# Editing an antibody against a STAS protein

The starting design is an antibody Fv that sits against a mostly helical patch of the sulfate transporter/antisigma-factor antagonist STAS from Sphaerotilaceae.

Target: MLSLPERLTHVETPPTLRSLFAEMDALPAGTSVVIDGHQLGRFDSSALGLLLSCRRHAQTHGRGFSTQALPQRLVRLASLYGLSGCI

Starting design: VH: QVQLVQSGGEVKKPGASVKVSCKASGYIFLRSRDSWVRQAPGQGLEWMGWIIPLFGVTKYAQKVQGRVSMTIDTHTSTANMELRSLRSDDTAVYYCAKLIVRETGGDFEPYMNVWGQGTTVTVSS VL: DVVMTQSPLSLPVTLGQPASISCRSSQSLLDSNGVTHLSWFQQRPGQSPRRLIYKVSNRDSGVPDRFSGSGSGTDFTLKISRVEAEDVGVYYCMQDLPGLATFGGGTKVEIK

Backbone model:
Amino acid sequence: MLSLPERLTHVETPPTLRSLFAEMDALPAGTSVVIDGHQLGRFDSSALGLLLSCRRHAQTHGRGFSTQALPQRLVRLASLYGLSGCI
Amino acid sequence: QVQLVQSGGEVKKPGASVKVSCKASGYIFLRSRDSWVRQAPGQGLEWMGWIIPLFGVTKYAQKVQGRVSMTIDTHTSTANMELRSLRSDDTAVYYCAKLIVRETGGDFEPYMNVWGQGTTVTVSS
Amino acid sequence: DVVMTQSPLSLPVTLGQPASISCRSSQSLLDSNGVTHLSWFQQRPGQSPRRLIYKVSNRDSGVPDRFSGSGSGTDFTLKISRVEAEDVGVYYCMQDLPGLATFGGGTKVEIK
Repeated sequence: MLSLPERLTHVETPPTLRSLFAEMDALPAGTSVVIDGHQLGRFDSSALGLLLSCRRHAQTHGRGFSTQALPQRLVRLASLYGLSGCI
Repeated sequence: QVQLVQSGGEVKKPGASVKVSCKASGYIFLRSRDSWVRQAPGQGLEWMGWIIPLFGVTKYAQKVQGRVSMTIDTHTSTANMELRSLRSDDTAVYYCAKLIVRETGGDFEPYMNVWGQGTTVTVSS
Repeated sequence: DVVMTQSPLSLPVTLGQPASISCRSSQSLLDSNGVTHLSWFQQRPGQSPRRLIYKVSNRDSGVPDRFSGSGSGTDFTLKISRVEAEDVGVYYCMQDLPGLATFGGGTKVEIK
């Protein structure tokens, strides 16, 4: 289980994404990726972009992908773009 | 406000490619989903696909999958749709449309749905 | 793909009278968040389409209140309470659940 930080705007997204990819690559082969959003409070639309990148990374490496405890505001943003099924 | 201006009409032969451009005026933010819709003569609307500029995510209709590419040039605020391996049944008016999303009161909502004027593509041998 | 079926295909109306257009989807348009992904578009002769209604019943900005949408699940209706000359055109329903869109076949509204 990998956690999102409290703040995830376009400023934090690049280093956060690199860190998450490193954590995912360290998982045992075939282990599913679960991203936890419990701590996420402040974010912009780039947070959704980060989740989509994590999903692609997991799928490219043969891993399942899911999220949990995402803020409702982020879930609604995904719905507006037609991306609910991707997170 | 936001206006979408599309490139001029084109006549093509079967097997060729066409690229239709859609330039946004007054648009300086990438918070949108950009859709392409076509309409064959005397027929209804057919969705071709969309691109989300901020994420680079595309989805294409099955009928055109493998022949279509949708891209964004952020420097010129221009969306492009390329359709390859043209056939006579690709003859249509091609529309671009933007669904603009904005944040109001700490939440996200649809703001505008704006359409270009259309671009006629004729495929004939 | 979700199939969208409109009726009638042609709807001749008298000015000032109501008009009603039906749209049926091959599957429910309700998503897991309680949002129903049904929109209505108008295309006047020689013009680009414009959206009238989104999420079943929400009018876009600048759309007259004589237009209303209703329905749920798989059955939806667009109503024009009093048809005006400017309402001539073709009306399309559209679904985009989840993010893949399909249009109905269209309903041509014309004045008798």

Numbering runs sequentially along each chain rather than following an antibody scheme. All structures here, and all gains, losses and ties, are computed rather than measured.

Heavy Arg33, Ile52, Phe55 and Val101 surround target Tyr81, with the arginine hydrogen-bonding to its backbone. Heavy Phe108 lies against target Arg73 and Leu77, while heavy Glu103 and Asp107 form salt bridges with target Arg73 and Arg76, respectively.

## Step 1: heavy Ile52→Pro, Asp107→Phe and Phe108→Leu

What happens when three interface residues change together?

Prediction: Affinity falls sharply. The edits remove the salt bridge to target Arg76 and replace side chains that meet target Tyr81, Leu83, Arg73 and Leu77. The variant cannot be placed reliably, so its contacts are unknown.

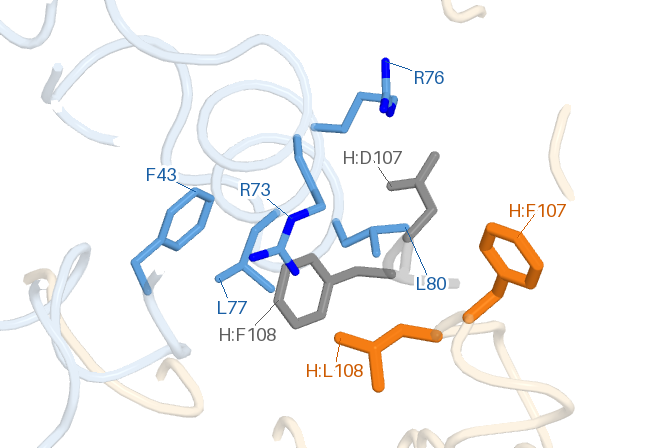
Heavy Phe108→Leu and Asp107→Phe overlaid on the earlier pose, with old side chains gray, new ones orange, and target residues including Arg73, Arg76 and Leu77 blue. Throughout, dashed lines are the polar contacts of just the one model drawn; the discussion ignores those that don't recur across predictions.

## Step 2: heavy Arg33→Gln and light Asp31→Asn

What if two charges become neutral amides?

Prediction: A much weaker binder is expected. Heavy Gln33 keeps the hydrogen bond and packing with target Tyr81, and light residue 31 shifts a glancing contact from target Ser79 to Ser84. These contacts do not explain the drop.

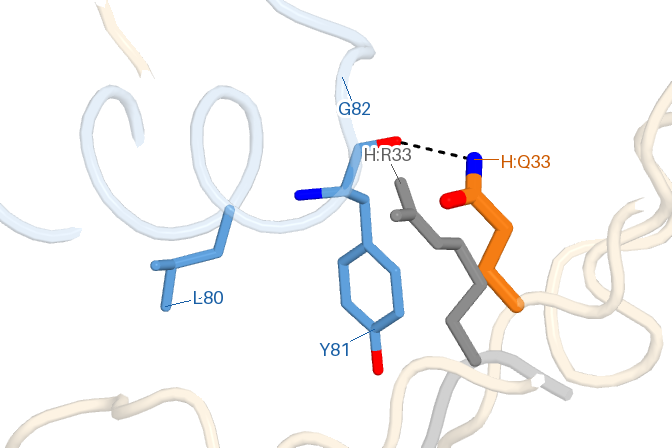
Heavy Arg33→Gln beside target Leu80, Tyr81 and Gly82.

## Step 3: heavy Arg31→His and Leu54→Val

How do shorter side chains fare near target Ser45?

Prediction: The effect is negative. Heavy His31 gains a hydrogen bond to that serine, while heavy Val54 loses the leucine's faint contact with it. An added hydrogen bond does not guarantee improvement.

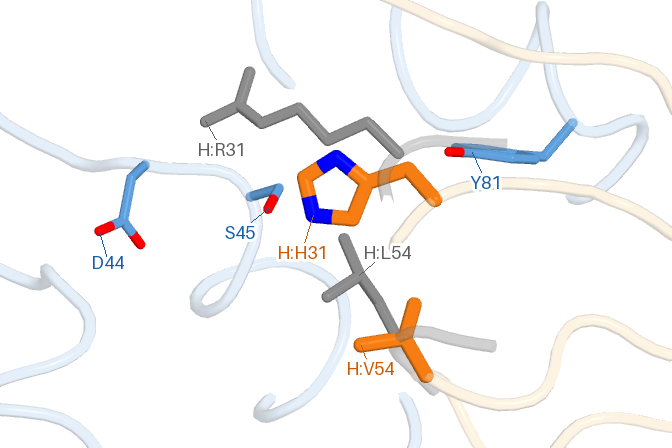
Heavy Arg31→His and Leu54→Val near target Asp44, Ser45 and Tyr81.

## Step 4: light Asn33→Ala

What comes of trimming this side chain to a methyl group?

Prediction: Affinity rises, making this the running best. The asparagine only brushes target Val75 and Ser84. Alanine packs against target Val75, and its backbone hydrogen-bonds to target Gln72. The small nonpolar group probably lets the loop settle closer.

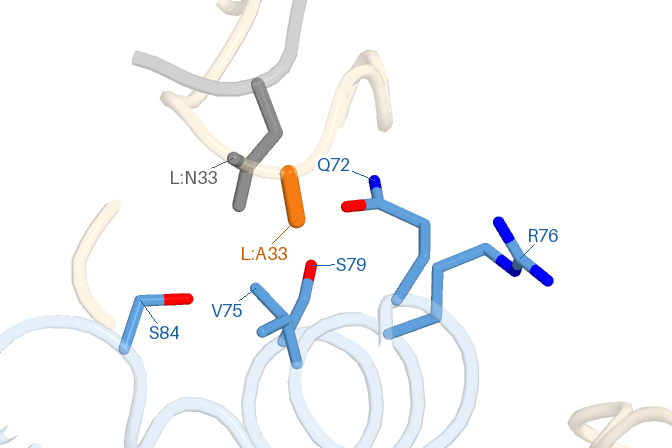
Light Asn33→Ala with target Gln72, Val75 and Ser84.

## Step 5: heavy Ile52→Tyr and Phe108→Asn

What if one position gains a ring and another loses one?

Prediction: The effect is strongly negative, and no dependable pose emerges. Tyrosine may crowd the isoleucine's spot beside target Tyr81 and Leu83, while polar asparagine may poorly replace the ring against target Phe43, Arg73 and Leu77.

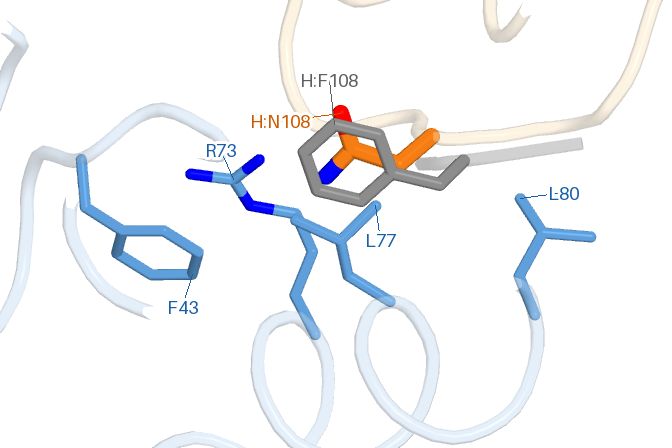
Heavy Phe108→Asn with target Phe43, Arg73 and Leu77.

## Step 6: heavy Arg33→Tyr and light Pro98→Tyr

What does a new tyrosine on each chain do?

Prediction: Affinity falls steeply. Heavy Tyr33 rests on target Tyr81 without arginine's hydrogen bond, and light Ala33 loses its bond to target Gln72. New contacts, including light Tyr98 against target Gly85, apparently cannot compensate.

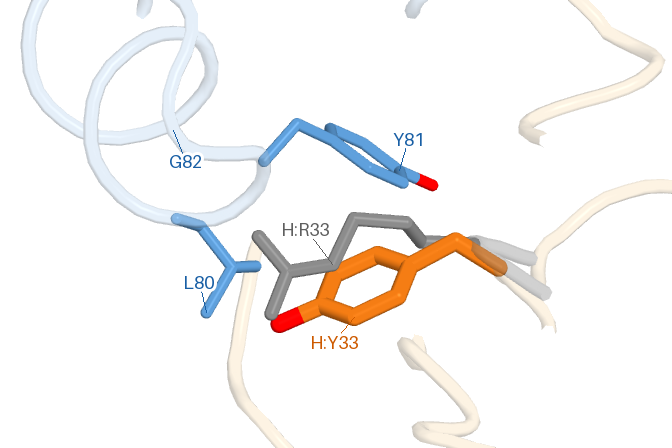
Heavy Arg33→Tyr beside target Leu80, Tyr81 and Gly82.

## Step 7: heavy Arg33→Thr and Leu54→Phe, light His37→Phe

How does a more hydrophobic surface fare?

Prediction: This is expected to be a far weaker binder. Heavy Thr33 gives up the hydrogen bond to target Tyr81, light Phe37 the one to target Ser79, and light Ala33 the one to target Gln72. Those losses seem to outweigh added packing, such as heavy Phe54 against target Ser46.

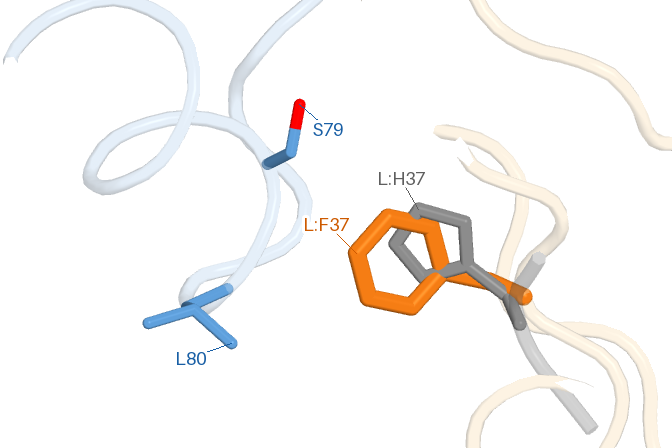
Light His37→Phe with target Ser79 and Leu80.

## Step 8: heavy Asp107→Asn and Phe108→Leu, light Asp31→Phe

What follows from replacing two aspartates and a phenylalanine?

Prediction: The effect is large and negative. Neutral heavy Asn107 cannot form the salt bridge to target Arg76, and heavy Leu108 keeps only target Leu77 among the ring's partners. Light Phe31 trades a hydrogen bond to target Ser79 for packing against target Ser84. Hydrogen bonds elsewhere also vanish, and no single edit can be blamed.

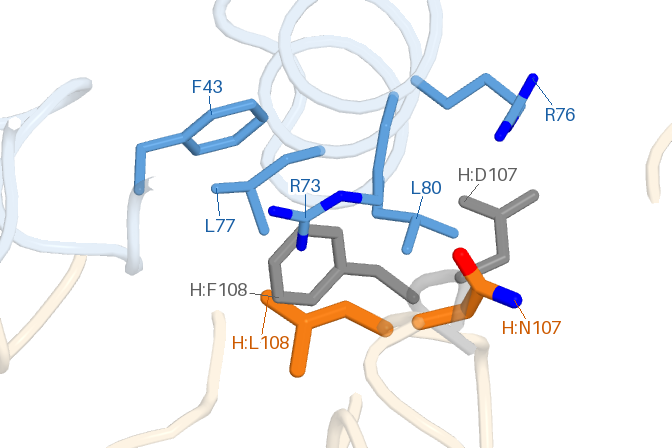
Heavy Phe108→Leu and Asp107→Asn near target Arg73, Arg76 and Leu77.

## Step 9: heavy Val101→Ile and light Pro98→His

What do a slightly larger branched residue and a histidine change?

Prediction: A stronger binder is expected, and both edits join the running best. Heavy Ile101 keeps valine's contact with target Tyr81 and also reaches target Leu80. Light His98, like proline, just grazes target Gly82. Fuller hydrophobic packing is a plausible reason, though neither edit is tested alone.

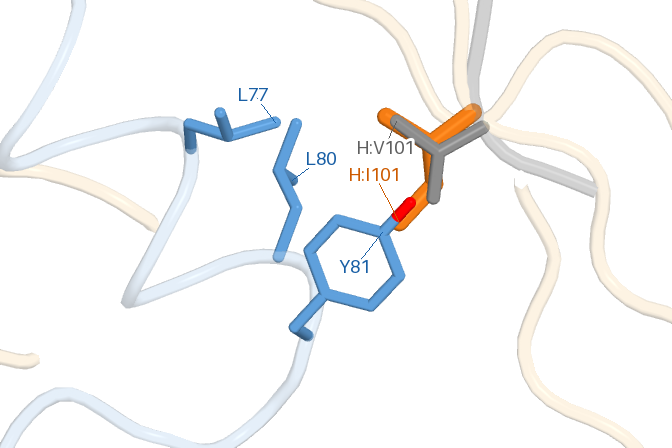
Heavy Val101→Ile with target Leu77, Leu80 and Tyr81.

## Step 10: heavy Lys59→Arg

Does the choice of basic residue matter here?

Prediction: Affinity is essentially unchanged, so lysine stays. It skims target Gly82, and arginine adds only marginal contacts with target Leu83 and Cys86, probably too loose to matter.

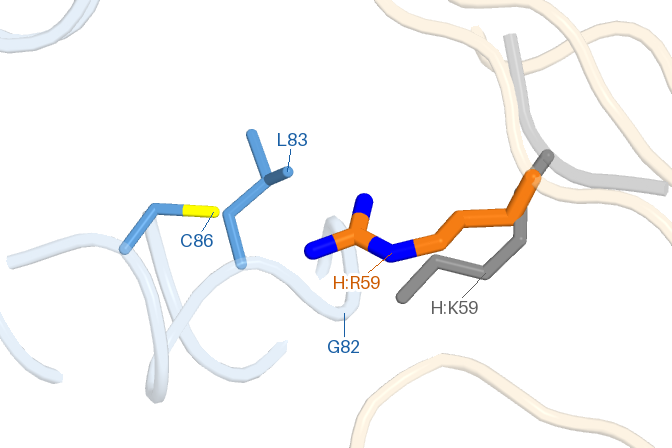
Heavy Lys59→Arg near target Gly82, Leu83 and Cys86.

## Step 11: heavy Leu54→Ser

What if this leucine becomes small and polar?

Prediction: The effect is neutral, and the running best stands. Leucine hardly reaches target Ser45 and serine makes no lasting contact, suggesting little is at stake.

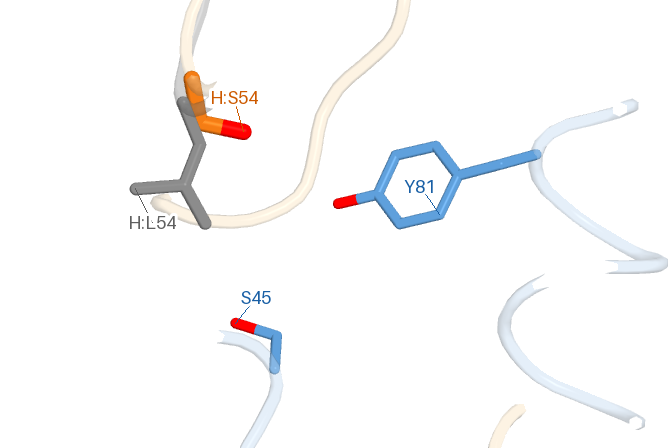
Heavy Leu54→Ser near target Ser45 and Tyr81.

## Step 12: heavy Arg33→Phe and Leu99→Ile, light Val35→Asp

How do a ring, a shifted branch and an acid combine?

Prediction: Affinity falls a long way. Heavy Phe33 meets target Tyr81, but its ring cannot supply the hydrogen bond. Heavy Ile99 loses a faint contact with target Leu80, and heavy Asp107 stops packing against target Arg76. Light Asp35 gains a hydrogen bond to target Ser79, apparently too little in return.

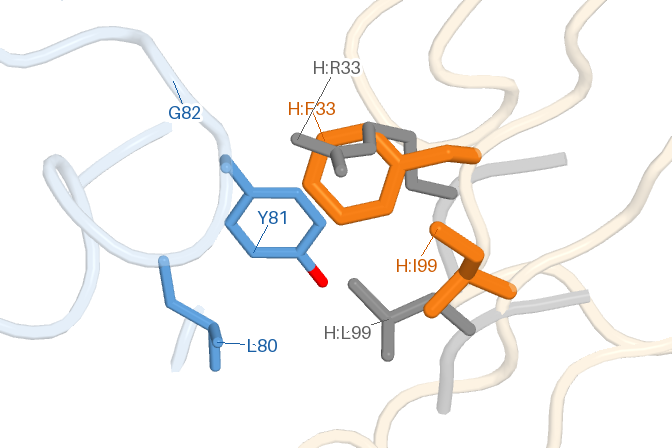
Heavy Arg33→Phe and Leu99→Ile beside target Leu80, Tyr81 and Gly82.

## Step 13: heavy Arg33→Gln

What does this glutamine do on its own?

Prediction: A weaker binder is expected. The hydrogen bond to target Tyr81 survives, but packing against that residue goes, as does heavy Asp107's packing against target Arg76. Arginine's charge or reach may matter beyond the bond itself.

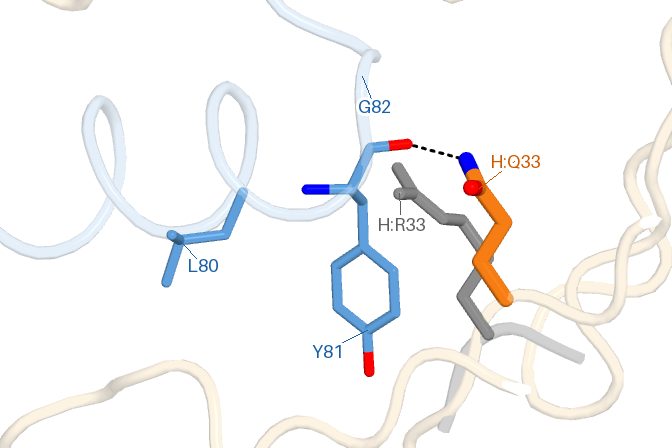
Heavy Arg33→Gln with target Leu80, Tyr81 and Gly82.

## Step 14: heavy Leu30→Tyr, Arg31→Glu and Phe108→Tyr

What results from two tyrosines and a charge reversal?

Prediction: The effect is positive, and all three edits enter the running best. Heavy Glu31 hydrogen-bonds to target Ser45, where arginine only packs. Heavy Tyr108 retains target Arg73 and Leu77 but not Phe43, and heavy Gly106 loses its backbone bond to target Arg73. Heavy residue 30 has no stable contact either way. These mixed changes leave the source of the gain unclear.

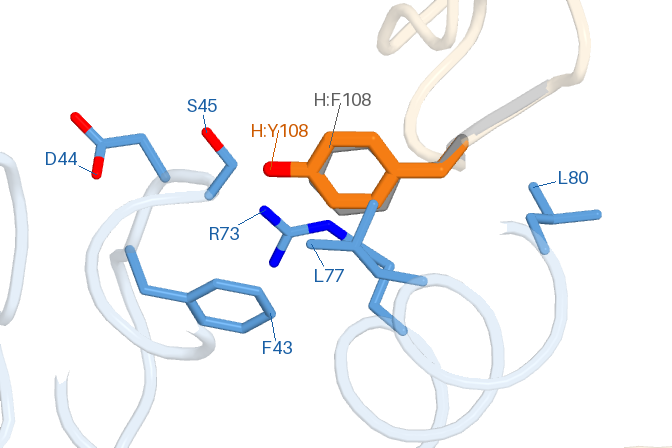
Heavy Phe108→Tyr with target Phe43, Arg73 and Leu77.

## Step 15: heavy Arg33→Gln

How does glutamine fare in the updated design?

Prediction: Affinity falls sharply. Glutamine preserves both the bond and the packing with target Tyr81. Elsewhere, heavy Ile52 and Phe55 lose target Leu83, and light Ala33 loses its bond to target Gln72, although other hydrogen bonds appear. Arginine may help position the wider interface.

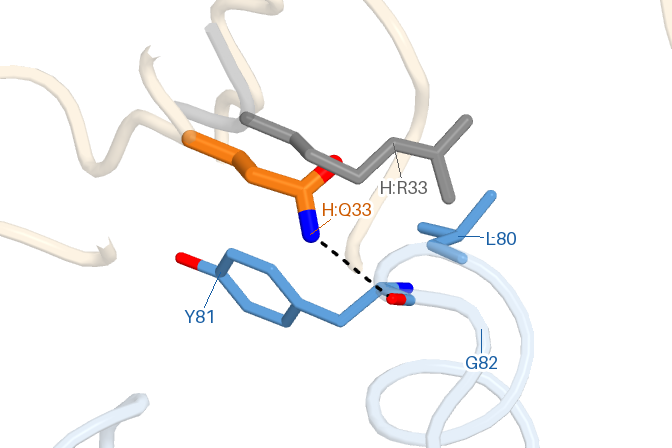
Heavy Arg33→Gln near target Leu80, Tyr81 and Gly82.

## Step 16: heavy Phe29→Leu, light Val35→Ile and Val56→Ala

What does resizing three nonpolar residues do?

Prediction: Affinity holds about level, and the edits are not kept. Light Ile35 turns valine's slight contacts with target Arg76 and Leu80 into packing. The other two positions have no consistent target contact before or after. The added packing may be minor or offset by the other edits.

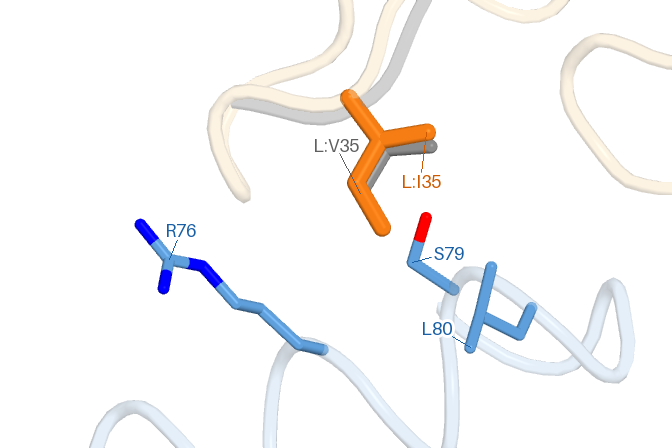
Light Val35→Ile with target Arg76, Ser79 and Leu80.

## The resulting design and what the target wants

The overall best comes from step 14 and is predicted to bind far more strongly than the start. It carries heavy Leu30→Tyr, Arg31→Glu, Val101→Ile and Phe108→Tyr, plus light Asn33→Ala and Pro98→His.

Final design: VH: QVQLVQSGGEVKKPGASVKVSCKASGYIFYESRDSWVRQAPGQGLEWMGWIIPLFGVTKYAQKVQGRVSMTIDTHTSTANMELRSLRSDDTAVYYCAKLIIRETGGDYEPYMNVWGQGTTVTVSS VL: DVVMTQSPLSLPVTLGQPASISCRSSQSLLDSAGVTHLSWFQQRPGQSPRRLIYKVSNRDSGVPDRFSGSGSGTDFTLKISRVEAEDVGVYYCMQDLHGLATFGGGTKVEIK

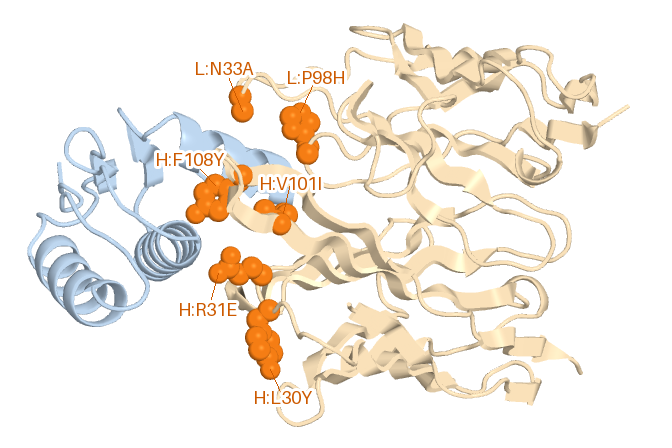
The whole final complex, with the target pale blue, the binder pale orange and side chains that differ from the start as orange spheres.

The predictions favor hydrophobic cover for target Leu80, Tyr81 and Leu83, supplied by heavy Ile52, Phe55, Ile101 and Pro110, with heavy Arg33 bonding to the backbone of target Tyr81. The favored design also keeps acids at heavy 103 and 107 opposite target Arg73 and Arg76, an aromatic ring at heavy 108, and a hydrogen bond from heavy Glu31 to target Ser45. Small light Ala33 suits target Val75, while polar light Asp31 and His37 bond to target Ser79.

Above all, the predictions discourage replacing heavy Arg33, even with a glutamine that keeps its hydrogen bond. On the less direct evidence of combined edits, they also disfavor removing the ring at heavy 108 or trading established polar contacts for extra hydrophobic bulk.